The target is a thioredoxin-dependent peroxiredoxin, a type of enzyme that reduces peroxides. The binding site takes in a loop and the start of the helix that follows it, along with neighboring strands and loops. The binder is a 67-residue minibinder with two helices. Nothing here was tested in an assay; all structures and effects on binding are a model's predictions.

Target sequence: MVAEGKKAPSFTLPDKDGSKYRLASSEADYTVLFFYPKDNTPGCTIEAKEFSKDINKFKKLNVEVVGVSGGDVDSKVKFAKKHKLKTRLLADKDFKVSQKYGFYGKKSFMGKTFNGIKRSTVILDKNRKVIKVFDRVKPRGHSKEVLEFIRSLTSQ

Starting binder, the initial running best: QKLLKIRKQFLKFFDDAMEFLDFQIKEYEKLEKKRGLTDEEEKELRYLRKMKRLFIKIQELFEKEFQ

In silico complex, binder last:
């Protein structure tokens, strides 16, 4: 379970481009991991598209933006192609990484319970130290919220 | 303000419904691999798949109207 000021768990997950993404090998000054419930839902699409729209702004700050959700690589390929997404999209097929981060748990829909990813974002520094946790994220405007937070770090 | 709030609630409902339907379908698919399905379970799985397809179409129309 991730907490601000603590070192986040490392992981390796497949990316939409067919490569393996290894968090421990990241060279970015900051890594933004956004955990979203499911590919192609309206909220998840808005969130992913807004991060993609801002991708060059993040790159100028030496910030890596990485999406994590359930499903397989084929789902990530299709999601990215349909919406022209520019971020890494990692397949956490068995939800092991989402569980380690504490972003997977009980959800309800019309009085029935199920398990899934709780929309969250974590910002890590170069050493995988957790700088910020955003829980209960609302998709619209979230990329800007993250970008502004990182800018506040780099201007201090 | 009221219309934006209603729109946000609508989007959240469809997000949650889609996720729930997919979860239920996957639970039946796991059960099918494990022991196969009863006739009643097969009927329920077909219904869930129909509902998922319908929600996808509704969400596509919604995105078109409110981009």
């Amino acid at each position: 379970m991730v907490a601000e000021g603590k070192k986040a768990p490392s992981f390796t997950l497949p990316d939409k481009d067919g490569s393996k993404y290894r968090l421990a090998s990241s060279e970015a000054d900051y890594t933004v991991l956004f955990f979203y419930p499911k590919d192609n839902t309206p909220g998840c699409t808005i969130e992913a598209k807004e991060f993609s729209k801002d991708i060059n702004k993040f790159k100028k700050l030496n910030v890596e933006v990485v999406g994590v959700s359930g499903g397989d690589v084929d789902s990530k390929v299709k999601f990215a192609k349909k919406h022209k997404l520019k971020t890494r999209l990692l397949a956490d097929k068995d939800f092991k990484v989402s569980q380690k981060y504490g972003f997977y748990g009980k959800k309800s829909f019309m009085g029935k319970t199920f398990n899934g990813i709780k929309r969250s974002t974590v910002i890590l520094d170069k050493n995988r130290k957790v700088i910020k946790v955003f829980d209960r994220v609302k998709p619209r405007g979230h990329s800007k919220e993250v970008l502004e937070f990182i800018r506040s770090l780099t201007s201090q | 303000q009221k219309l934006l709030k209603i729109r946000k609630q609508f989007l959240k409902f469809f997000d949650d419904a889609m996720e729930f339907l997919d979860f239920q379908i996957k639970e039946y698919e796991k059960l099918e691999k494990k022991r196969g399905l009863t006739d009643e379970e097969e009927k329920e799985l077909r219904y869930l798949r129909k509902m998922k397809r319908l929600f996808i179409k509704i969400q596509e129309l919604f995105e078109k109207e409110f981009q």

Is the binder variant with D15P and Q59N affinity-enhancing, affinity-reducing or neutral? Affinity-reducing, by prediction, and no reliable pose emerges. In the starting design, D15 on the first helix hydrogen-bonds to the target's T41 and G43 backbone and forms a salt bridge with R119. Q59, on the second helix, rests against the target's P42. Proline cannot supply D15's polar contacts and disrupts helices, so it is the likelier cause.

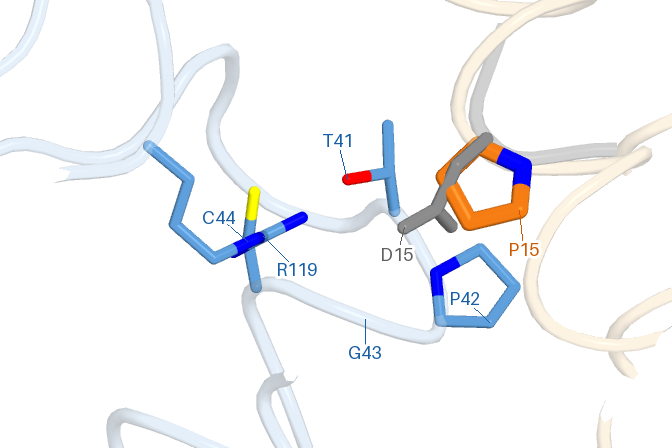
D15P beside the target's T41, P42, G43, C44 and R119, with the old side chain gray, the new one orange and target residues blue. Dashes in these pictures mark polar contacts in a single prediction; only those that persist from model to model count as bonds in the text.

Should I worry that D16R with E19D might wreck binding? Yes, predicted binding is far worse, and the pose is uncertain. D16 lay against the target's F109, while E19 paired with its K107 and touched F114. Arginine brings positive charge toward a lysine-bearing surface, and aspartate shortens the acid's reach. This variant alone cannot separate those possibilities.

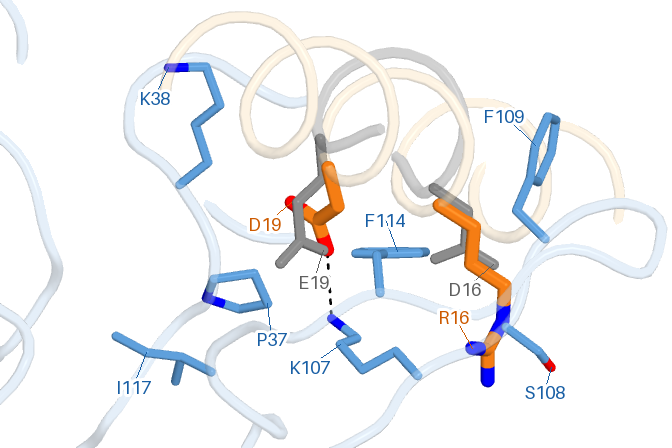
E19D and D16R near the target's K38, K107, F109 and F114.

Do D15T, D22S and F23G together help or hurt? They hurt predicted binding badly, leaving no trustworthy pose. The binder gives up the acids that paired with the target's R119 and K38, plus the ring that covered its F114. Glycine also favors helices poorly, so any of these losses could contribute.

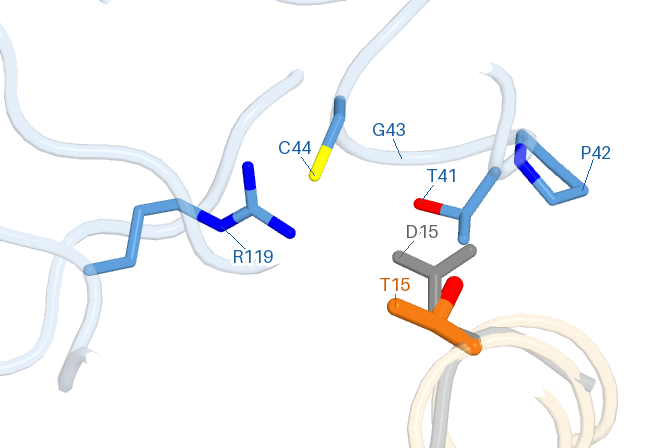
D15T, with the variant laid onto the earlier design's pose, near the target's T41, G43 and R119.

How would you classify the effect of L11A, D15S and M18A on affinity? It is predicted to be affinity-reducing, again without a dependable pose. L11 and M18 packed against the target's P42 and T41, and alanine offers less surface for either. Serine lacks the charge to pair with the target's R119. Every replacement of D15 so far accompanies a loss, which suggests it is an anchor, though none was made alone.

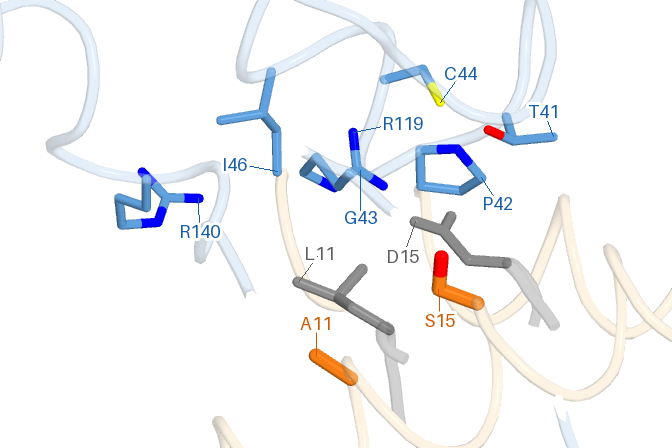
D15S and L11A near the target's T41, P42, I46 and R119.

I'm worried L11V might spoil binding; should I be? No, it is expected to enhance it, and V11 enters the running best. Leucine touched the target's P42, whereas valine touches I46 as well. This replacement stands alone, so the gain is its own, probably because a compact, branched side chain fits this nonpolar patch better.

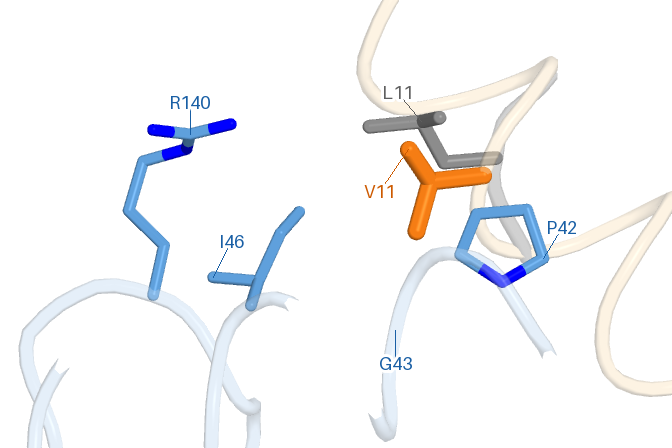
L11V beside the target's P42, G43, I46 and R140.

Does V11P help or hurt? It hurts in the model, so valine stays. Proline only grazes the target's P42 and G43 and loses I46. The binder's R7 is no longer close to the like-charged target R140, but that relief evidently falls short. Poorer packing and a strained helix are plausible causes.

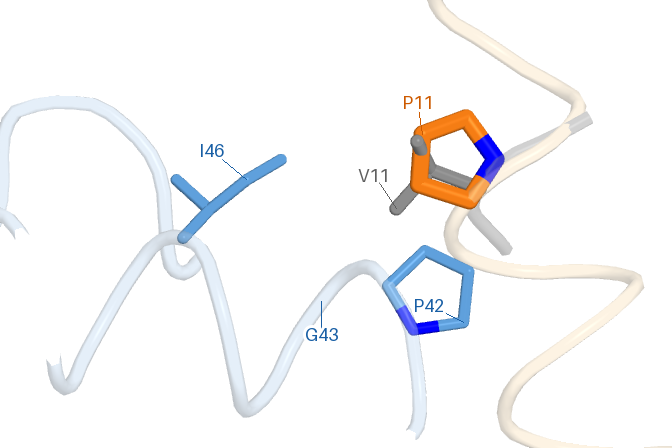
V11P beside the target's P42, G43 and I46.

Is F20P with D22E affinity-enhancing, affinity-reducing or neutral? Strongly affinity-reducing, as computed, with no convincing pose. F20 nestled among the target's F109, K112 and F114, and D22 paired with its K38. Glutamate keeps the charge, so suspicion falls on proline, which removes an aromatic ring and interrupts the helix's backbone hydrogen bonding.

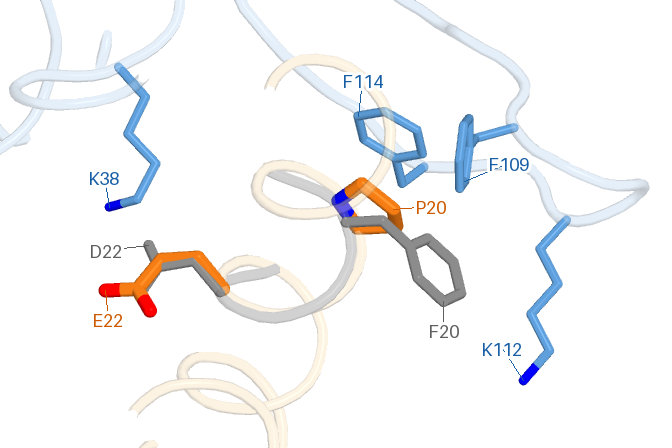
F20P and D22E near the target's K38, F109, K112 and F114.

Is there reason to fear for binding with K8D, E19D and E63F? No, predicted binding improves, and all three join the running best. Positions 8 and 63 had no lasting target contact. Now D8 forms a salt bridge with the target's R140, and F63, on the second helix, covers its P42, T45 and I46. D19 keeps the contacts with the target's K107 and F114, while D15 adds a hydrogen bond to its C44 backbone.

An acid facing arginine and a ring on a largely nonpolar patch both make chemical sense, but neither can claim the gain alone. Since E19D is tolerated here, D16R looks the likelier cause of their earlier joint loss.

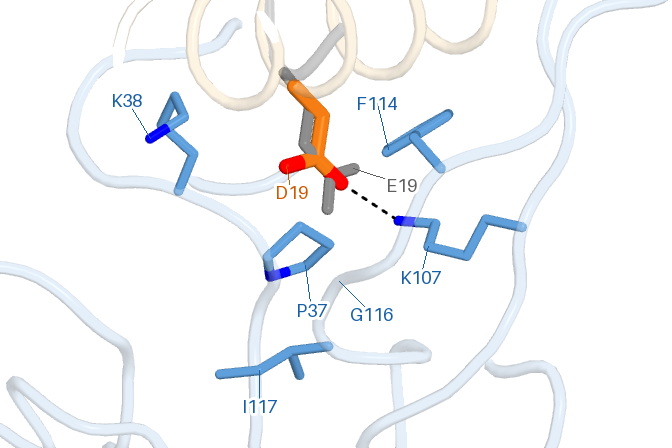
E19D near the target's P37, K38, K107 and F114.

Do D16N, A17L and M18F help or hurt? They are predicted to hurt, and the running best stands. N16 and L17 still meet the target's F109, and F18 reaches its P42 as well as T41. The binder's Q59, however, loses a hydrogen bond to the target's N40 backbone. Added bulk may shift the helices, though the contacts give no clear explanation.

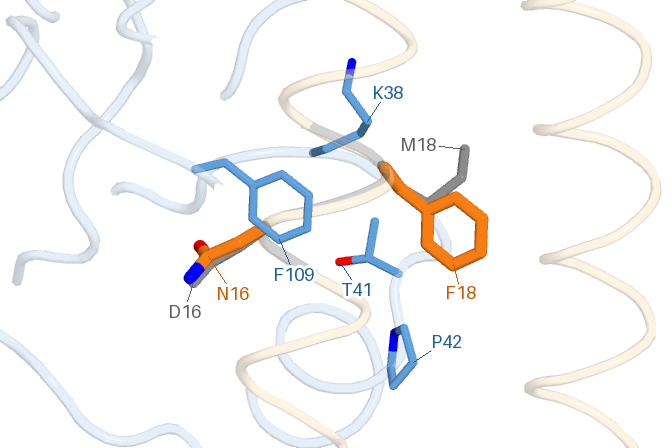
M18F and D16N near the target's K38, T41, P42 and F109.

Which class fits D16I, A17S and F20Q: enhancing, reducing or neutral? Reducing, for modelled affinity. I16 reaches the target's F114 in addition to F109, but S17 only brushes F109, and Q20 loses the K112 contact that phenylalanine made. More polar side chains at 17 and 20 probably suit this aromatic surface less well.

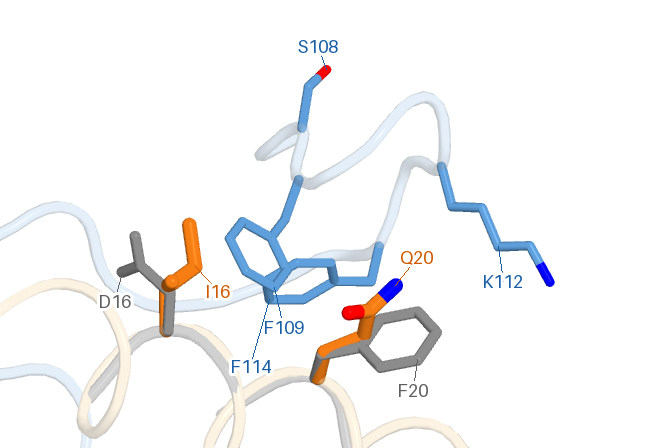
F20Q and D16I near the target's F109, K112 and F114.

Should I be concerned about F13L, A17E and E60D? Yes, binding is predicted to worsen greatly. Yet L13 and E17 still touch the target's F109, and D60 retains the salt bridge that E60 made with its K82. The contacts do not account for so large a drop. Losing a ring and placing a charge against F109 are possible costs.

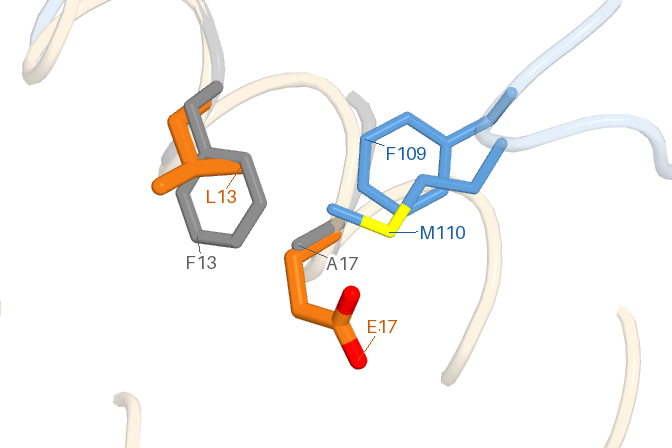
F13L and A17E near the target's F109 and M110.

Do R7K, M18L and D22S help or hurt? They help, the model predicts, and all three are carried forward. R7 pressed against the target's like-charged R140; K7 scarcely reaches it, and the binder's L4 now packs there. L18 keeps the contact with the target's T41, and S22 trades the salt bridge to its K38 for a hydrogen bond.

Reduced repulsion may contribute, although no replacement is isolated. The gain comes despite D15 and Q59 losing their hydrogen bonds to the target's C44 and N40 backbone. It also shows that the binder can do without an acid at 22.

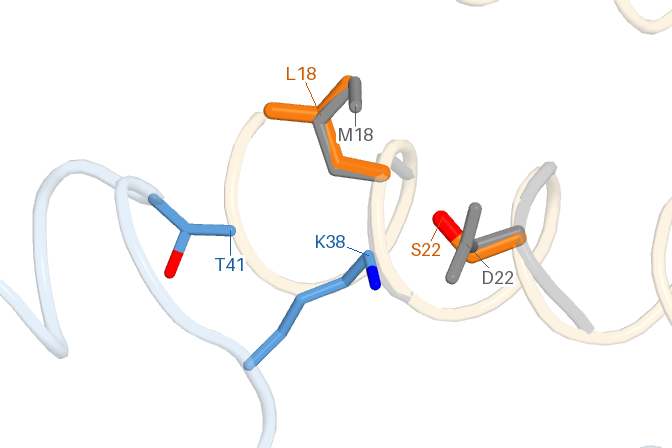
M18L and D22S beside the target's K38 and T41.

How would you classify the variant with D16W, D19L and Q59M? Affinity-reducing, in the prediction. W16 spreads across the target's K107, S108 and F109, and M59 stays on its P42. L19 touches the target's K38, K107 and F114 but cannot form the salt bridge to K107. The binder's S22 also loses its hydrogen bond, and D15 and F23 lose some packing. Extra nonpolar surface seems a poor trade for those contacts.

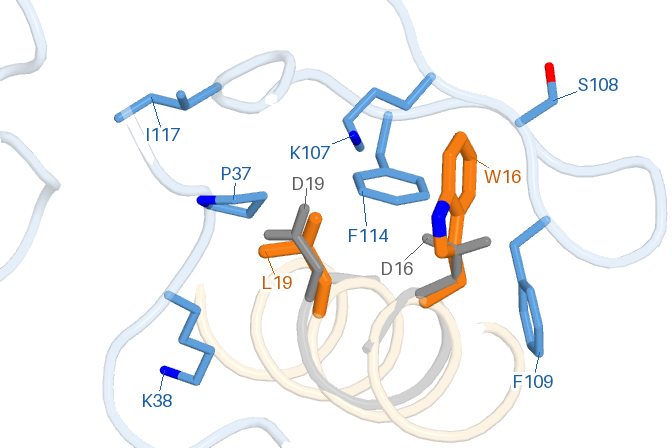
D19L and D16W near the target's K38, K107, S108, F109 and F114.

Might Q59S with F62H wreck binding? No, the pair is expected to strengthen it, and both enter the running best. S59 touches the target's P42 as glutamine did, and position 62 has no stable target contact before or after. The differences lie nearby: F63 gains packing against the target's I46 and K49, and Q67 forms a backbone hydrogen bond with its R140. The end of the second helix may settle more favorably, through either replacement or both.

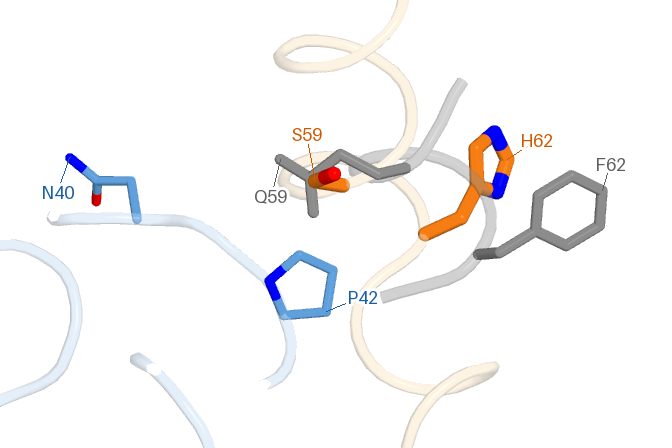
Q59S and F62H near the target's N40 and P42.

Does K34E help or hurt? Neither, as far as the prediction can tell, so K34 stays. This first-helix position makes no persistent target contact with either side chain, which probably explains why reversing its charge matters so little.

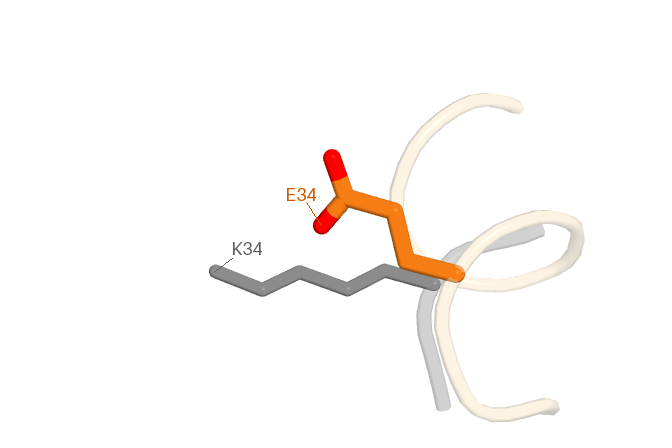
K34E, with no target residue close enough to be drawn.

Is Y28K affinity-enhancing, affinity-reducing or neutral? Roughly neutral, as modelled, and the running best keeps tyrosine. Neither side chain engages the target steadily from this spot on the first helix, so the interface seems indifferent to the swap.

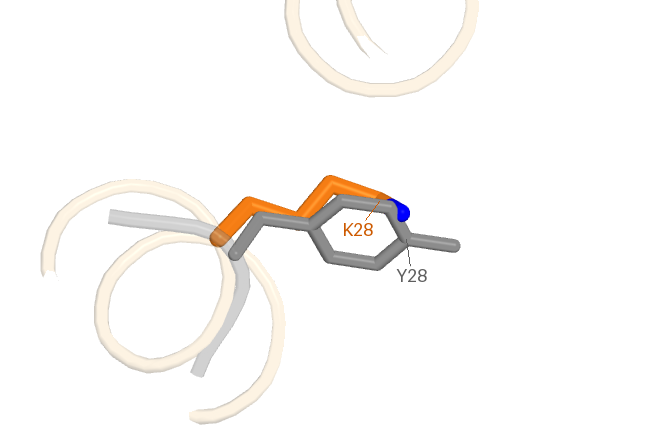
Y28K, with no target residue near enough to be shown.

I'm worried about F13Y with L18G; should I be? Yes, predicted binding weakens. Y13 only skims the target's F109, and G18 hardly meets its K38 and T41, where leucine packed against T41. The binder's V11 and F23 also lose contact with the target's P42 and N115, respectively. Glycine may loosen the helix as well as leave a gap, and the added hydroxyl may sit poorly beside F109.

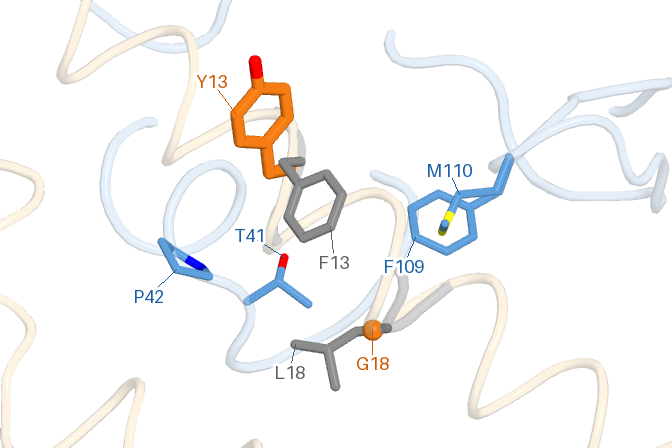
L18G and F13Y near the target's T41, P42, F109 and M110.

Do L4R, F14T and Q24N help or hurt? They hurt computed binding. L4 packed against the target's R140, whereas the like-charged R4 makes only glancing contact. T14 still touches the target's P42, as F14 did, and position 24 stays clear of the interface. D15 gains contacts with the target's P42 and C44, but F63 loses K49, and F66 loses both P42 and its backbone hydrogen bond to R140. Repulsion and a smaller side chain at 14 could each unsettle the second helix.

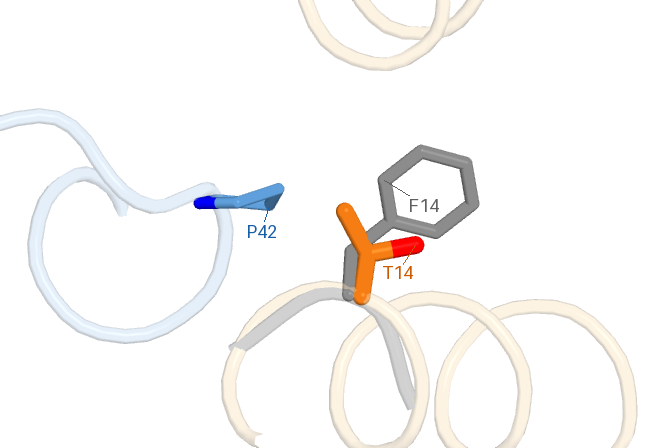
F14T beside the target's P42.

Is I6A with F14T enhancing, reducing or neutral for affinity? Reducing, by prediction. Position 6 has no steady target contact either way, and T14 again meets the target's P42. However, F63 comes away from the target's P42 and I46, and F66 from P42. Both F14T variants lose second-helix contacts, suggesting that the ring helps position that helix, though F14T is never tried alone.

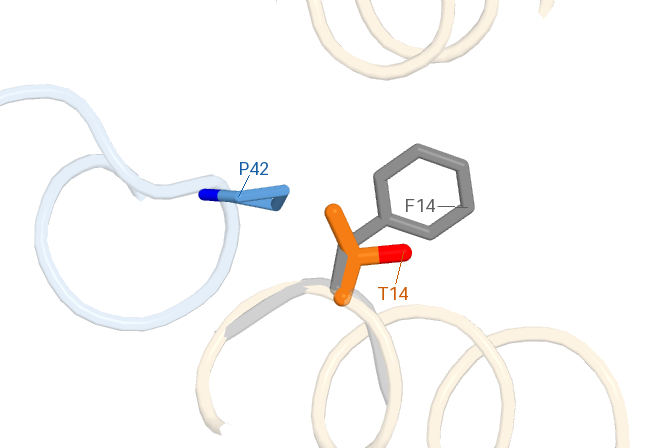
F14T next to the target's P42.

The best design overall is the running best established by Q59S and F62H. It also carries R7K, K8D, L11V, M18L, E19D, D22S and E63F. Its predicted binding is far better than the start's, and the model is confident in its interface.

Its sequence: QKLLKIKDQFVKFFDDALDFLSFQIKEYEKLEKKRGLTDEEEKELRYLRKMKRLFIKISELHFKEFQ

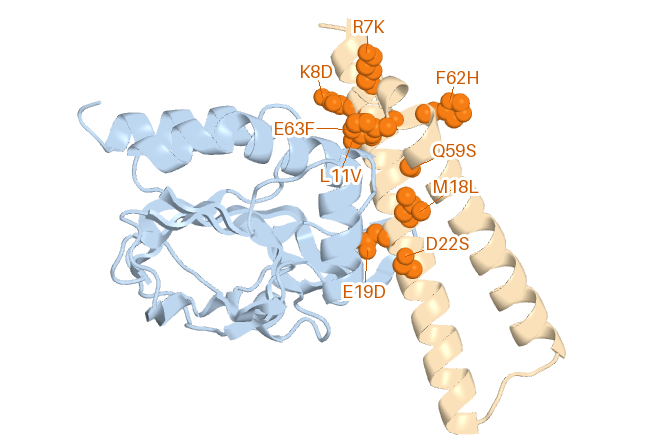
The final complex, with the target pale blue, the binder pale orange and side chains that differ from the start as orange spheres.

The predictions favor a binder that covers two nonpolar patches. Around the target's P42 and I46, they favor compact valine at binder position 11, the one gain traced to a single replacement, with phenylalanines at 14, 63 and 66, a small serine at 59 and leucine at 18 against neighboring T41. Over the target's F109 and F114, they favor phenylalanines at 13, 20 and 23, with small alanine at 17 and aspartate retained at 16.

Around those patches, the favored design matches the target's positive charges with acids: D8 for R140, D19 for K107, E60 for K82, and D15 for R119, with its hydrogen bonds to T41 and G43. Serine at 22 suffices for the target's K38, and leucine at 4 packs against its R140.

The predictions argue against proline or glycine in the contacting stretch of the first helix, arginine near the target's R140, replacing D15, and adding bulk at 16 to 18 merely to touch more surface. Most of these preferences are inferred from replacements made in groups. Binder positions 28 and 34, away from the interface, appear tolerant of change.